Designing a nanobody against a YraN family protein

The target is a YraN family protein from Changpingibacter yushuensis: MTSKLDHIPAFPVNGSTHEIGAWGESLACKHLEARGFLILDRNWRTRYGELDVVAWSEPDATLIAVEVKTRREGGQVPAVLAISRQKVSRLRSMLGQWLAVHEVRSSALRVDLVAVTVNDAAGWYLEHIEAIA

The starting nanobody, numbered sequentially along its chain, is: QVQLQESGGGLVQAGGSLRLSCAASGRTSSLYTMGWFRQAPGKEREFVTAIVFYLDMTNYADSVKGRFTISRDNAKNTAYLQMNSLKPEDTAVYYCAGSGKVAIGFPRVYEYWGQGTQVTVSS

Predicted starting complex, target first:
């Protein structure tokens, strides 16, 4: 076992909703780092909610709020359809607040979705939908 | 369009080893994941292992951990499955599969499949 990916946590087979969500967020962060993003913050809270991941794209100086959703296979709604327009708007607003508080200069703000789907056999797949707002 | 071609199957005595290869051709830039599934007669196709290219991530079914190793050639679009300490219950048709998604152990998201190669392990 010599892969760098040996550091990605194993799927928590009997995990609580919280443990599965935390695993999905860790997977999302590894995906983002492998795609060249810098992770600037995680689980940043305001009175309006929480930003799961705040990422930075260096080539285009873009600050990105990444919403992470981890769901079991067989749900009623695909993960990409589960995020409302109201939620997306709130995330963008919270990202603006994050920018102001942390004194970061960016050329653009963006909201992305990372959806992780898991099955009963500890299988999974990840979809990264860029620029949903 | 990606085409996958397996090779390296055959007959081997229990305790022996085989190495399978899967060469990918076509629009291989669209592949993020390659893996191996197997199907014994009368059974459902089951996940064996996969490698996610740009994460350098591997995963193994419990039944093969410690005995099987997946790898790929960095310069080629070829995945390899080294199978050691083979048992009669490893007898199956082994299928190479590929996906444009980052995926482990999720057969329906694999878009590309090889024709399969027979592995037979005799006692």
């Amino acid at each position: 076992m010599t892969s760098k990916l040996d550091h990605i946590p194993a799927f928590p087979v009997n995990g609580s909703t919280h443990e599965i969500g935390a695993w999905g967020e860790s997977l999302a962060c590894k995906h983002l780092e492998a795609r060249g993003f810098l992770i600037l913050d995680r689980n940043w809270r305001t009175r309006y909610g929480e930003l799961d991941v705040v990422a930075w794209s260096e080539p285009d100086a873009t600050l990105i709020a990444v919403e992470v959703k981890t769901r079991r296979e067989g749900g009623q709604v695909p993960a990409v359809l589960a995020i409302s327009r109201q939620k997306v708007s709130r995330l963008r607003s919270m990202l603006g607040q994050w920018l102001a508080v942390h004194e970061v200069r960016s050329s653009a703000l963006r909201v992305d979705l990372v959806a992780v789907t898991v099955n009963d056999a500890a299988g999974w797949y990840l979809e990264h939908i860029e620029a949903i707002a | 369009q990606v085409q996958l071609q397996e090779s390296g199957g055959g007959l081997v005595q229990a305790g022996g080893s085989l190495r399978l290869s899967c060469a990918a051709s076509g629009r291989t830039s669209s592949l993020y994941t390659m893996g191996w599934f197997r199907q014994a007669p009368g059974k459902e196709r089951e996940f064996v292992t996969a490698i996610v290219f740009y994460l350098d991530m591997t995963n193994y079914a419990d039944s093969v951990k410690g005995r099987f190793t997946i790898s790929r050639d960095n310069a080629k679009n070829t995945a390899y499955l080294q199978m050691n300490s083979l048992k009669p219950e490893d007898t199956a048709v082994y299928y190479c599969a590929g996906s444009g998604k980052v995926a482990i152990g999720f057969p329906r998201v694999y878009e590309y499949w090889g024709q399969g190669t027979q592995v037979t392990v005799s006692s």

Every structure and outcome here is a computed prediction, with no laboratory measurement behind it.

Should the binder carry D56Y and G105S, its predicted affinity falls sharply. Binder Asp56, in CDR2, has no lasting contact to lose, while Gly105, in CDR3, hydrogen-bonds through its backbone to target Asn119. The altered binder cannot be placed reliably. Serine may crowd a spot suited to glycine, but either swap could be responsible.

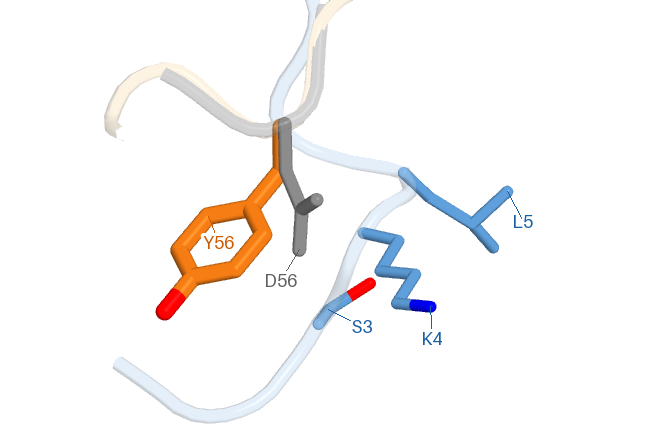
D56Y near target Ser3, Lys4 and Leu5, with the old side chain gray, the new one orange and the target blue. Each close-up shows one of several predicted models, with close polar atoms joined by dashes; the text follows the consensus of the predictions, so the two can differ.

For F106N with R108K, the predicted binding verdict is much worse. In the starting CDR3, Phe106 lies against target Glu73 and the strand residues Thr117, Val118, Asn119, Trp124 and Tyr125, while Arg108 forms a salt bridge with Glu73. No dependable complex emerges. Lysine keeps the charge, so trading a broad ring for small, polar asparagine is the likelier cause.

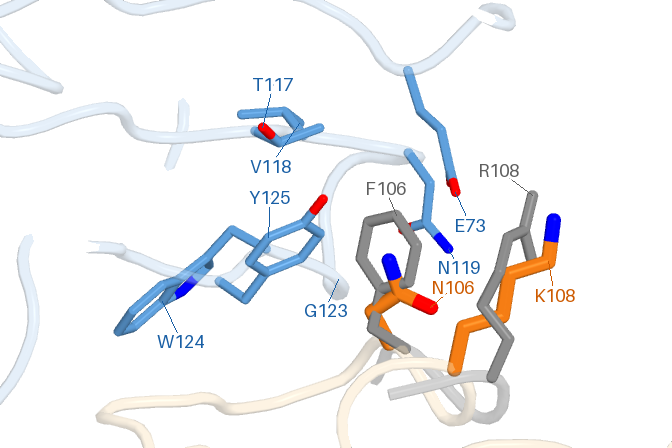
F106N and R108K with target Glu73, Thr117, Asn119, Trp124 and Tyr125.

After D56S, the predicted affinity is about the same. Binder Ser56 gains a backbone hydrogen bond to Asp6, near the target's N-terminus, yet this brings no evident benefit. The starting design remains the running best.

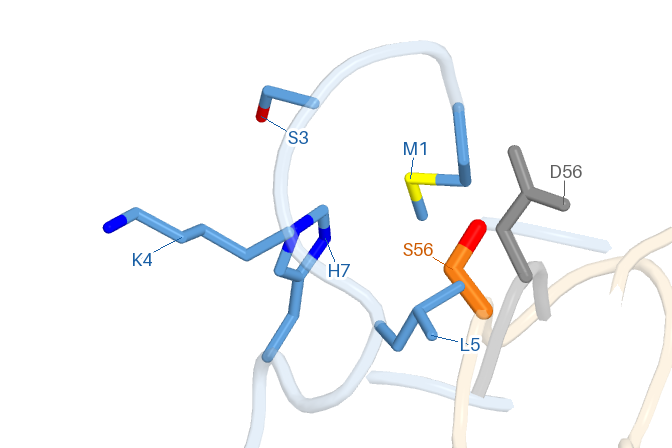
D56S near target Ser3, Lys4, Leu5 and His7.

Under L55N and F106W, the modelled affinity moves far downward. Binder Leu55 had rested against Lys30 on a target helix, and asparagine offers less nonpolar surface. Tryptophan keeps position 106 aromatic but may be too bulky there. With no trustworthy arrangement to inspect, both explanations stay open.

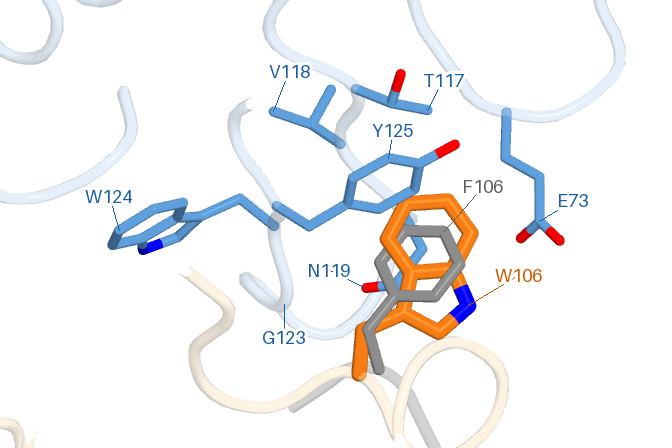
F106W with target Glu73, Thr117, Asn119, Trp124 and Tyr125.

Should the binder carry A103V, its predicted affinity rises. Both residues at this CDR3 position touch target Tyr125. Valine probably covers more of the ring, and its branched side chain suits an extended backbone running beside a target strand. This design becomes the running best.

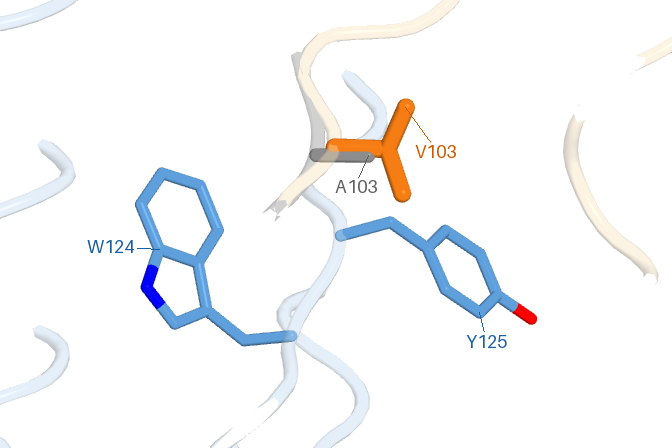
A103V beside target Trp124 and Tyr125.

For M57I with F106Y, the computed binding verdict is worse. In CDR2, Met57 reaches target Trp124, whereas Ile57 touches Ile8 instead. Binder Tyr106 keeps most of phenylalanine's contacts and adds a hydrogen bond to target Glu73, but loses Gly123. Either swap could carry the cost, and the added bond does not rescue the pair.

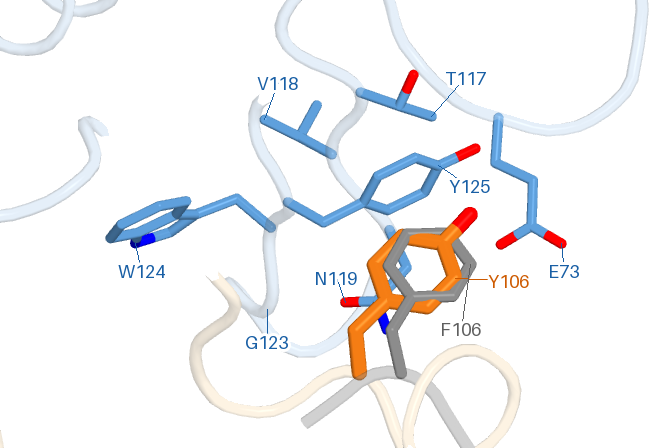
F106Y with target Glu73, Gly123, Trp124 and Tyr125.

After Y32N, D56N and F106L, the predicted affinity is lower. Binder Leu106 still meets target Asn119, Gly123, Trp124 and Tyr125, but no longer Glu73, Thr117 or Val118. The binder repositions, and its Gly105 loses the bond to Asn119. In CDR1, Asn32 gives up only a glancing contact with target Arg35, while Asn56 gains a backbone bond to target Asp6. Leucine's shorter reach seems the best explanation.

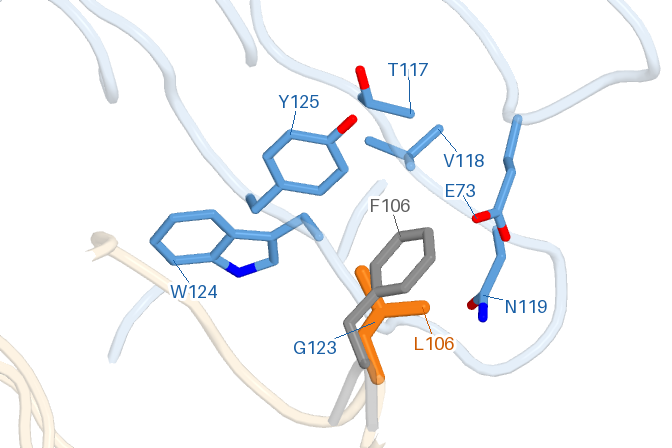
F106L with target Glu73, Thr117, Val118, Asn119 and Trp124.

Under Y32A, K101G and V102L, the modelled affinity hardly moves. Binder Ala32 loses the faint touch on target Arg35, and Gly101 gives up lysine's contacts with target Tyr125 and Glu127. Binder Leu102 keeps the backbone bond to target Leu126 and now also nestles against it, while Met57 gains target Leu27. Gains may offset losses, or none may matter much. The running best still carries only A103V.

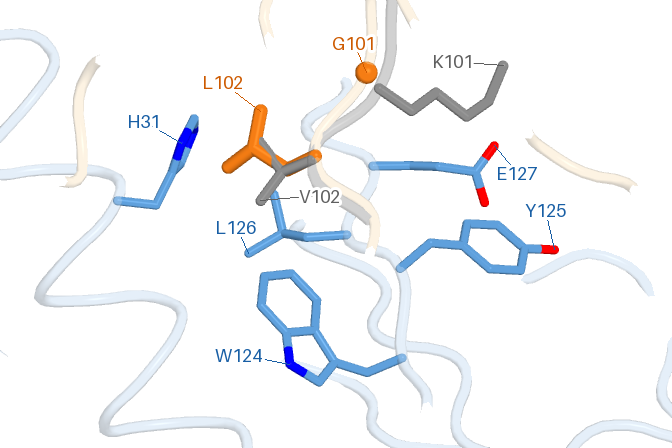
V102L and K101G with target Trp124, Tyr125, Leu126 and Glu127.

Should the binder carry I104V, G105K and V109F, its expected affinity drops steeply. All three sit where CDR3 meets the target's strands: Ile104 pairs backbones with target Trp124, Gly105 bonds to Asn119, and Val109 touches Tyr125. The complex can no longer be modelled convincingly. A long lysine in place of glycine is a natural suspect, though the other swaps are not cleared.

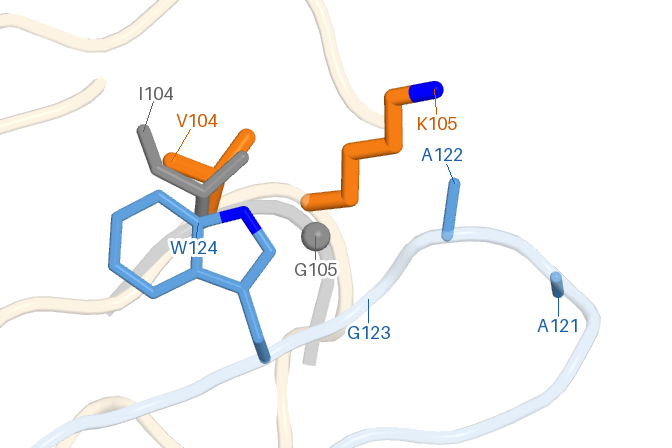
I104V and G105K beside target Ala121, Ala122, Gly123 and Trp124.

For L55E with I104T, the predicted binding verdict is improved. Binder Thr104 retains isoleucine's backbone bond and side-chain contact with target Trp124, and its hydroxyl adds a bond to that residue's backbone. Threonine thus offers a branched shape and a polar partner for the strand. Binder Glu55 settles against target Ala34, where leucine only brushed the helix, while Tyr54 loses its hydrogen bond to target His31. The credit cannot be divided, and both swaps join the running best.

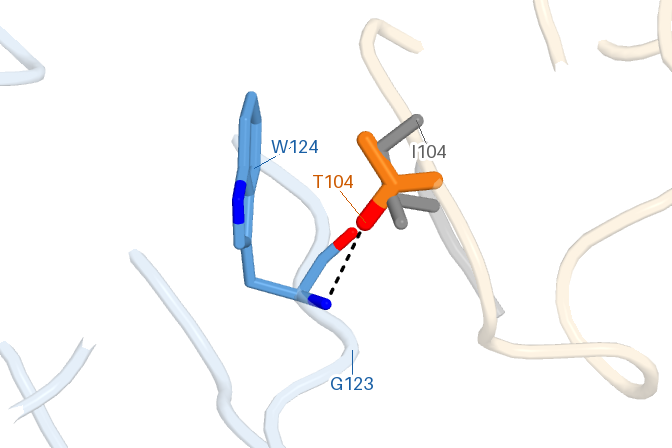
I104T beside target Gly123 and Trp124.

After T58K, G105S and R108N, the predicted affinity is far lower, and the binder finds no credible placement. Its Thr58 had only grazed target Leu5, its Gly105 had bonded to Asn119, and its Arg108 had paired with Glu73, a salt bridge that neutral asparagine cannot make. Every design replacing Gly105 has now fared badly, which suggests a need for glycine's small size or flexibility, although that swap never comes alone.

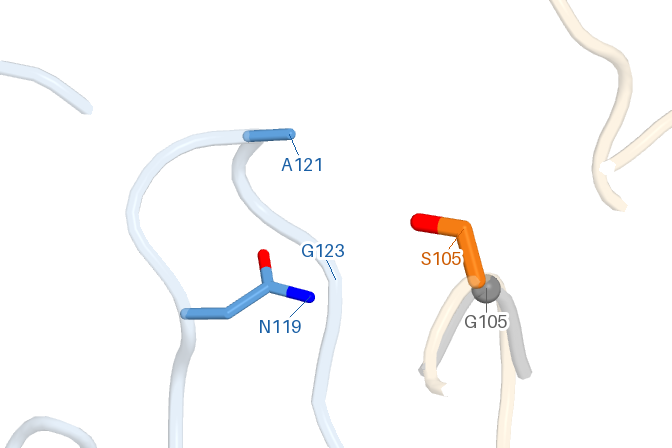
G105S near target Asn119, Ala121 and Gly123.

Under D56H and V102I, the computed affinity stays about level. Binder His56, like aspartate, finds no regular partner. Ile102 keeps valine's contact with target Trp124 and its backbone bond to Leu126, and adds nonpolar contact with Leu126. The larger side chain fits without clear benefit, and neither swap is kept here.

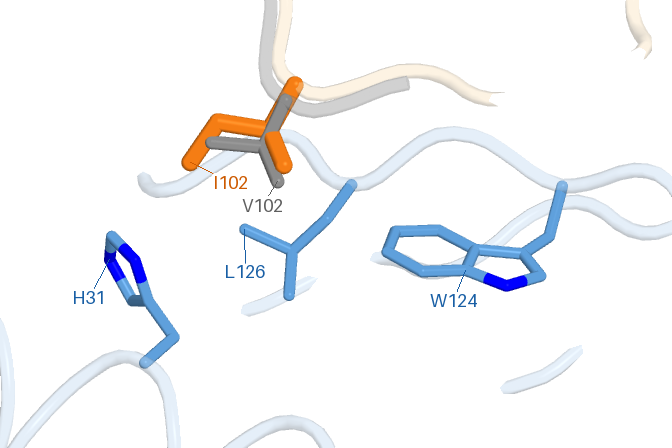
V102I with target His31, Trp124 and Leu126.

Should the binder carry Y54T, D56N and V102I, its predicted affinity goes up. In CDR2, Thr54 drops tyrosine's contact with target Arg35, Asn56 bonds backbone to backbone with target Asp6, and Glu55 and Thr58 gain target His31 and Leu5, respectively. Binder Ile102 again reaches target Leu126, while Lys101 leaves Tyr125 and Glu127. Similar changes at 56 and 102 made little difference earlier, which points tentatively to Y54T. All three enter the running best.

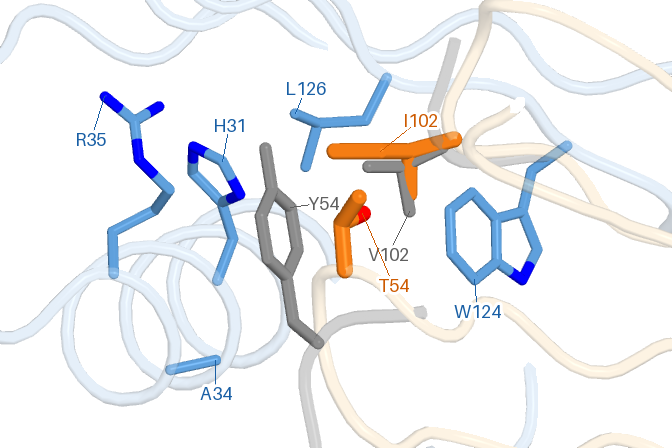
V102I and Y54T with target His31, Ala34, Arg35, Trp124 and Leu126.

For the reversal T54Y, the modelled binding verdict is worse. The restored tyrosine only skims target Ala34, and the binder loses the Asn56 bond to target Asp6, the Thr58 contact with Leu5 and one Thr104 hydrogen bond to Trp124. This lone swap shows that threonine is preferred here despite having no stable contact of its own, perhaps because it lets its neighbours sit better. Thr54 stays.

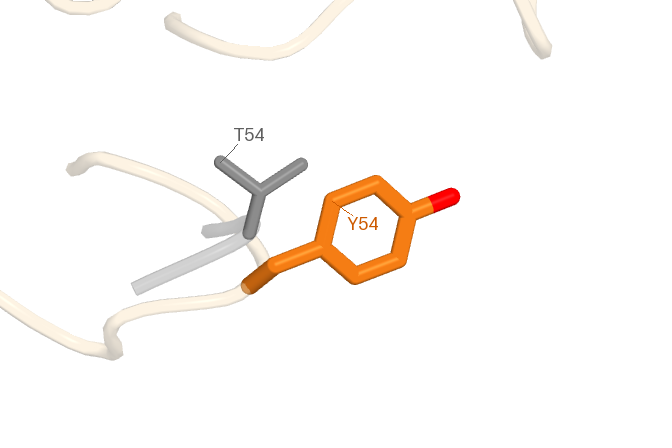
T54Y, with no target residue close enough to be drawn.

After E55M, I102L and R108Y, the predicted affinity is higher. Binder Glu55 had hydrogen-bonded to target His31 and touched Ala34. Flexible, nonpolar Met55 instead spans target Leu27, Lys30, His31 and Trp124, linking helix and strand. Binder Leu102 trades target Trp124 for His31 and keeps its hold on Leu126. Tyr108 gives up the salt bridge and merely brushes target Glu73.

The binder also shifts, bringing its Val52 and Met57 against target Trp124 and its Lys101 back to Tyr125. It loses the contacts with target Asp6 and Leu5 and one Thr104 bond to Trp124, though those to the Trp124 backbone remain. Broader nonpolar contact plausibly outweighs these losses, but no single swap can be credited. All three are kept.

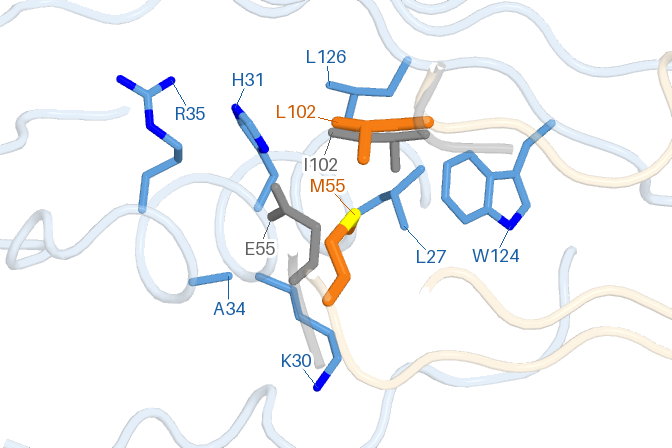
E55M and I102L with target Leu27, Lys30, His31, Trp124 and Leu126.

This design is the overall best, with a confidently modelled interface and far better predicted binding than the start. It carries Y54T, L55M, D56N, V102L, A103V, I104T and R108Y.

Its sequence is: QVQLQESGGGLVQAGGSLRLSCAASGRTSSLYTMGWFRQAPGKEREFVTAIVFTMNMTNYADSVKGRFTISRDNAKNTAYLQMNSLKPEDTAVYYCAGSGKLVTGFPYVYEYWGQGTQVTVSS

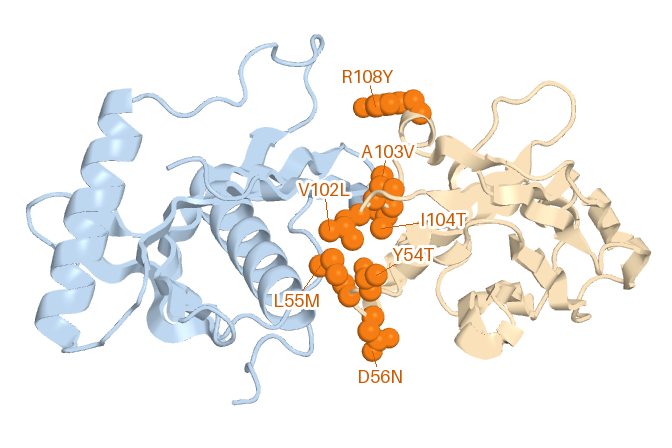
The final complex, with the target pale blue, the binder pale orange and side chains that differ from the start as orange spheres.

The predictions favor a binder whose CDR3 pairs backbones with the target strand, through position 102 to Leu126 and position 104 to Trp124. They favor an aliphatic side chain at 102, valine at 103 against target Tyr125, and threonine's hydroxyl at 104. Gly105 and the broad ring of Phe106 look best left alone, since every design replacing either does worse, though always with other swaps present.

In CDR2, the favored design has a small threonine at 54 and methionines at 55 and 57, which cover the target's Leu27, Lys30 and Trp124. Binder positions 32, 56 and 101 appear more tolerant, and the salt bridge from 108 to target Glu73 can be given up. The things to avoid are tyrosine at 54 in this setting, a side chain at 105, and giving up close nonpolar fit merely to add a hydrogen bond.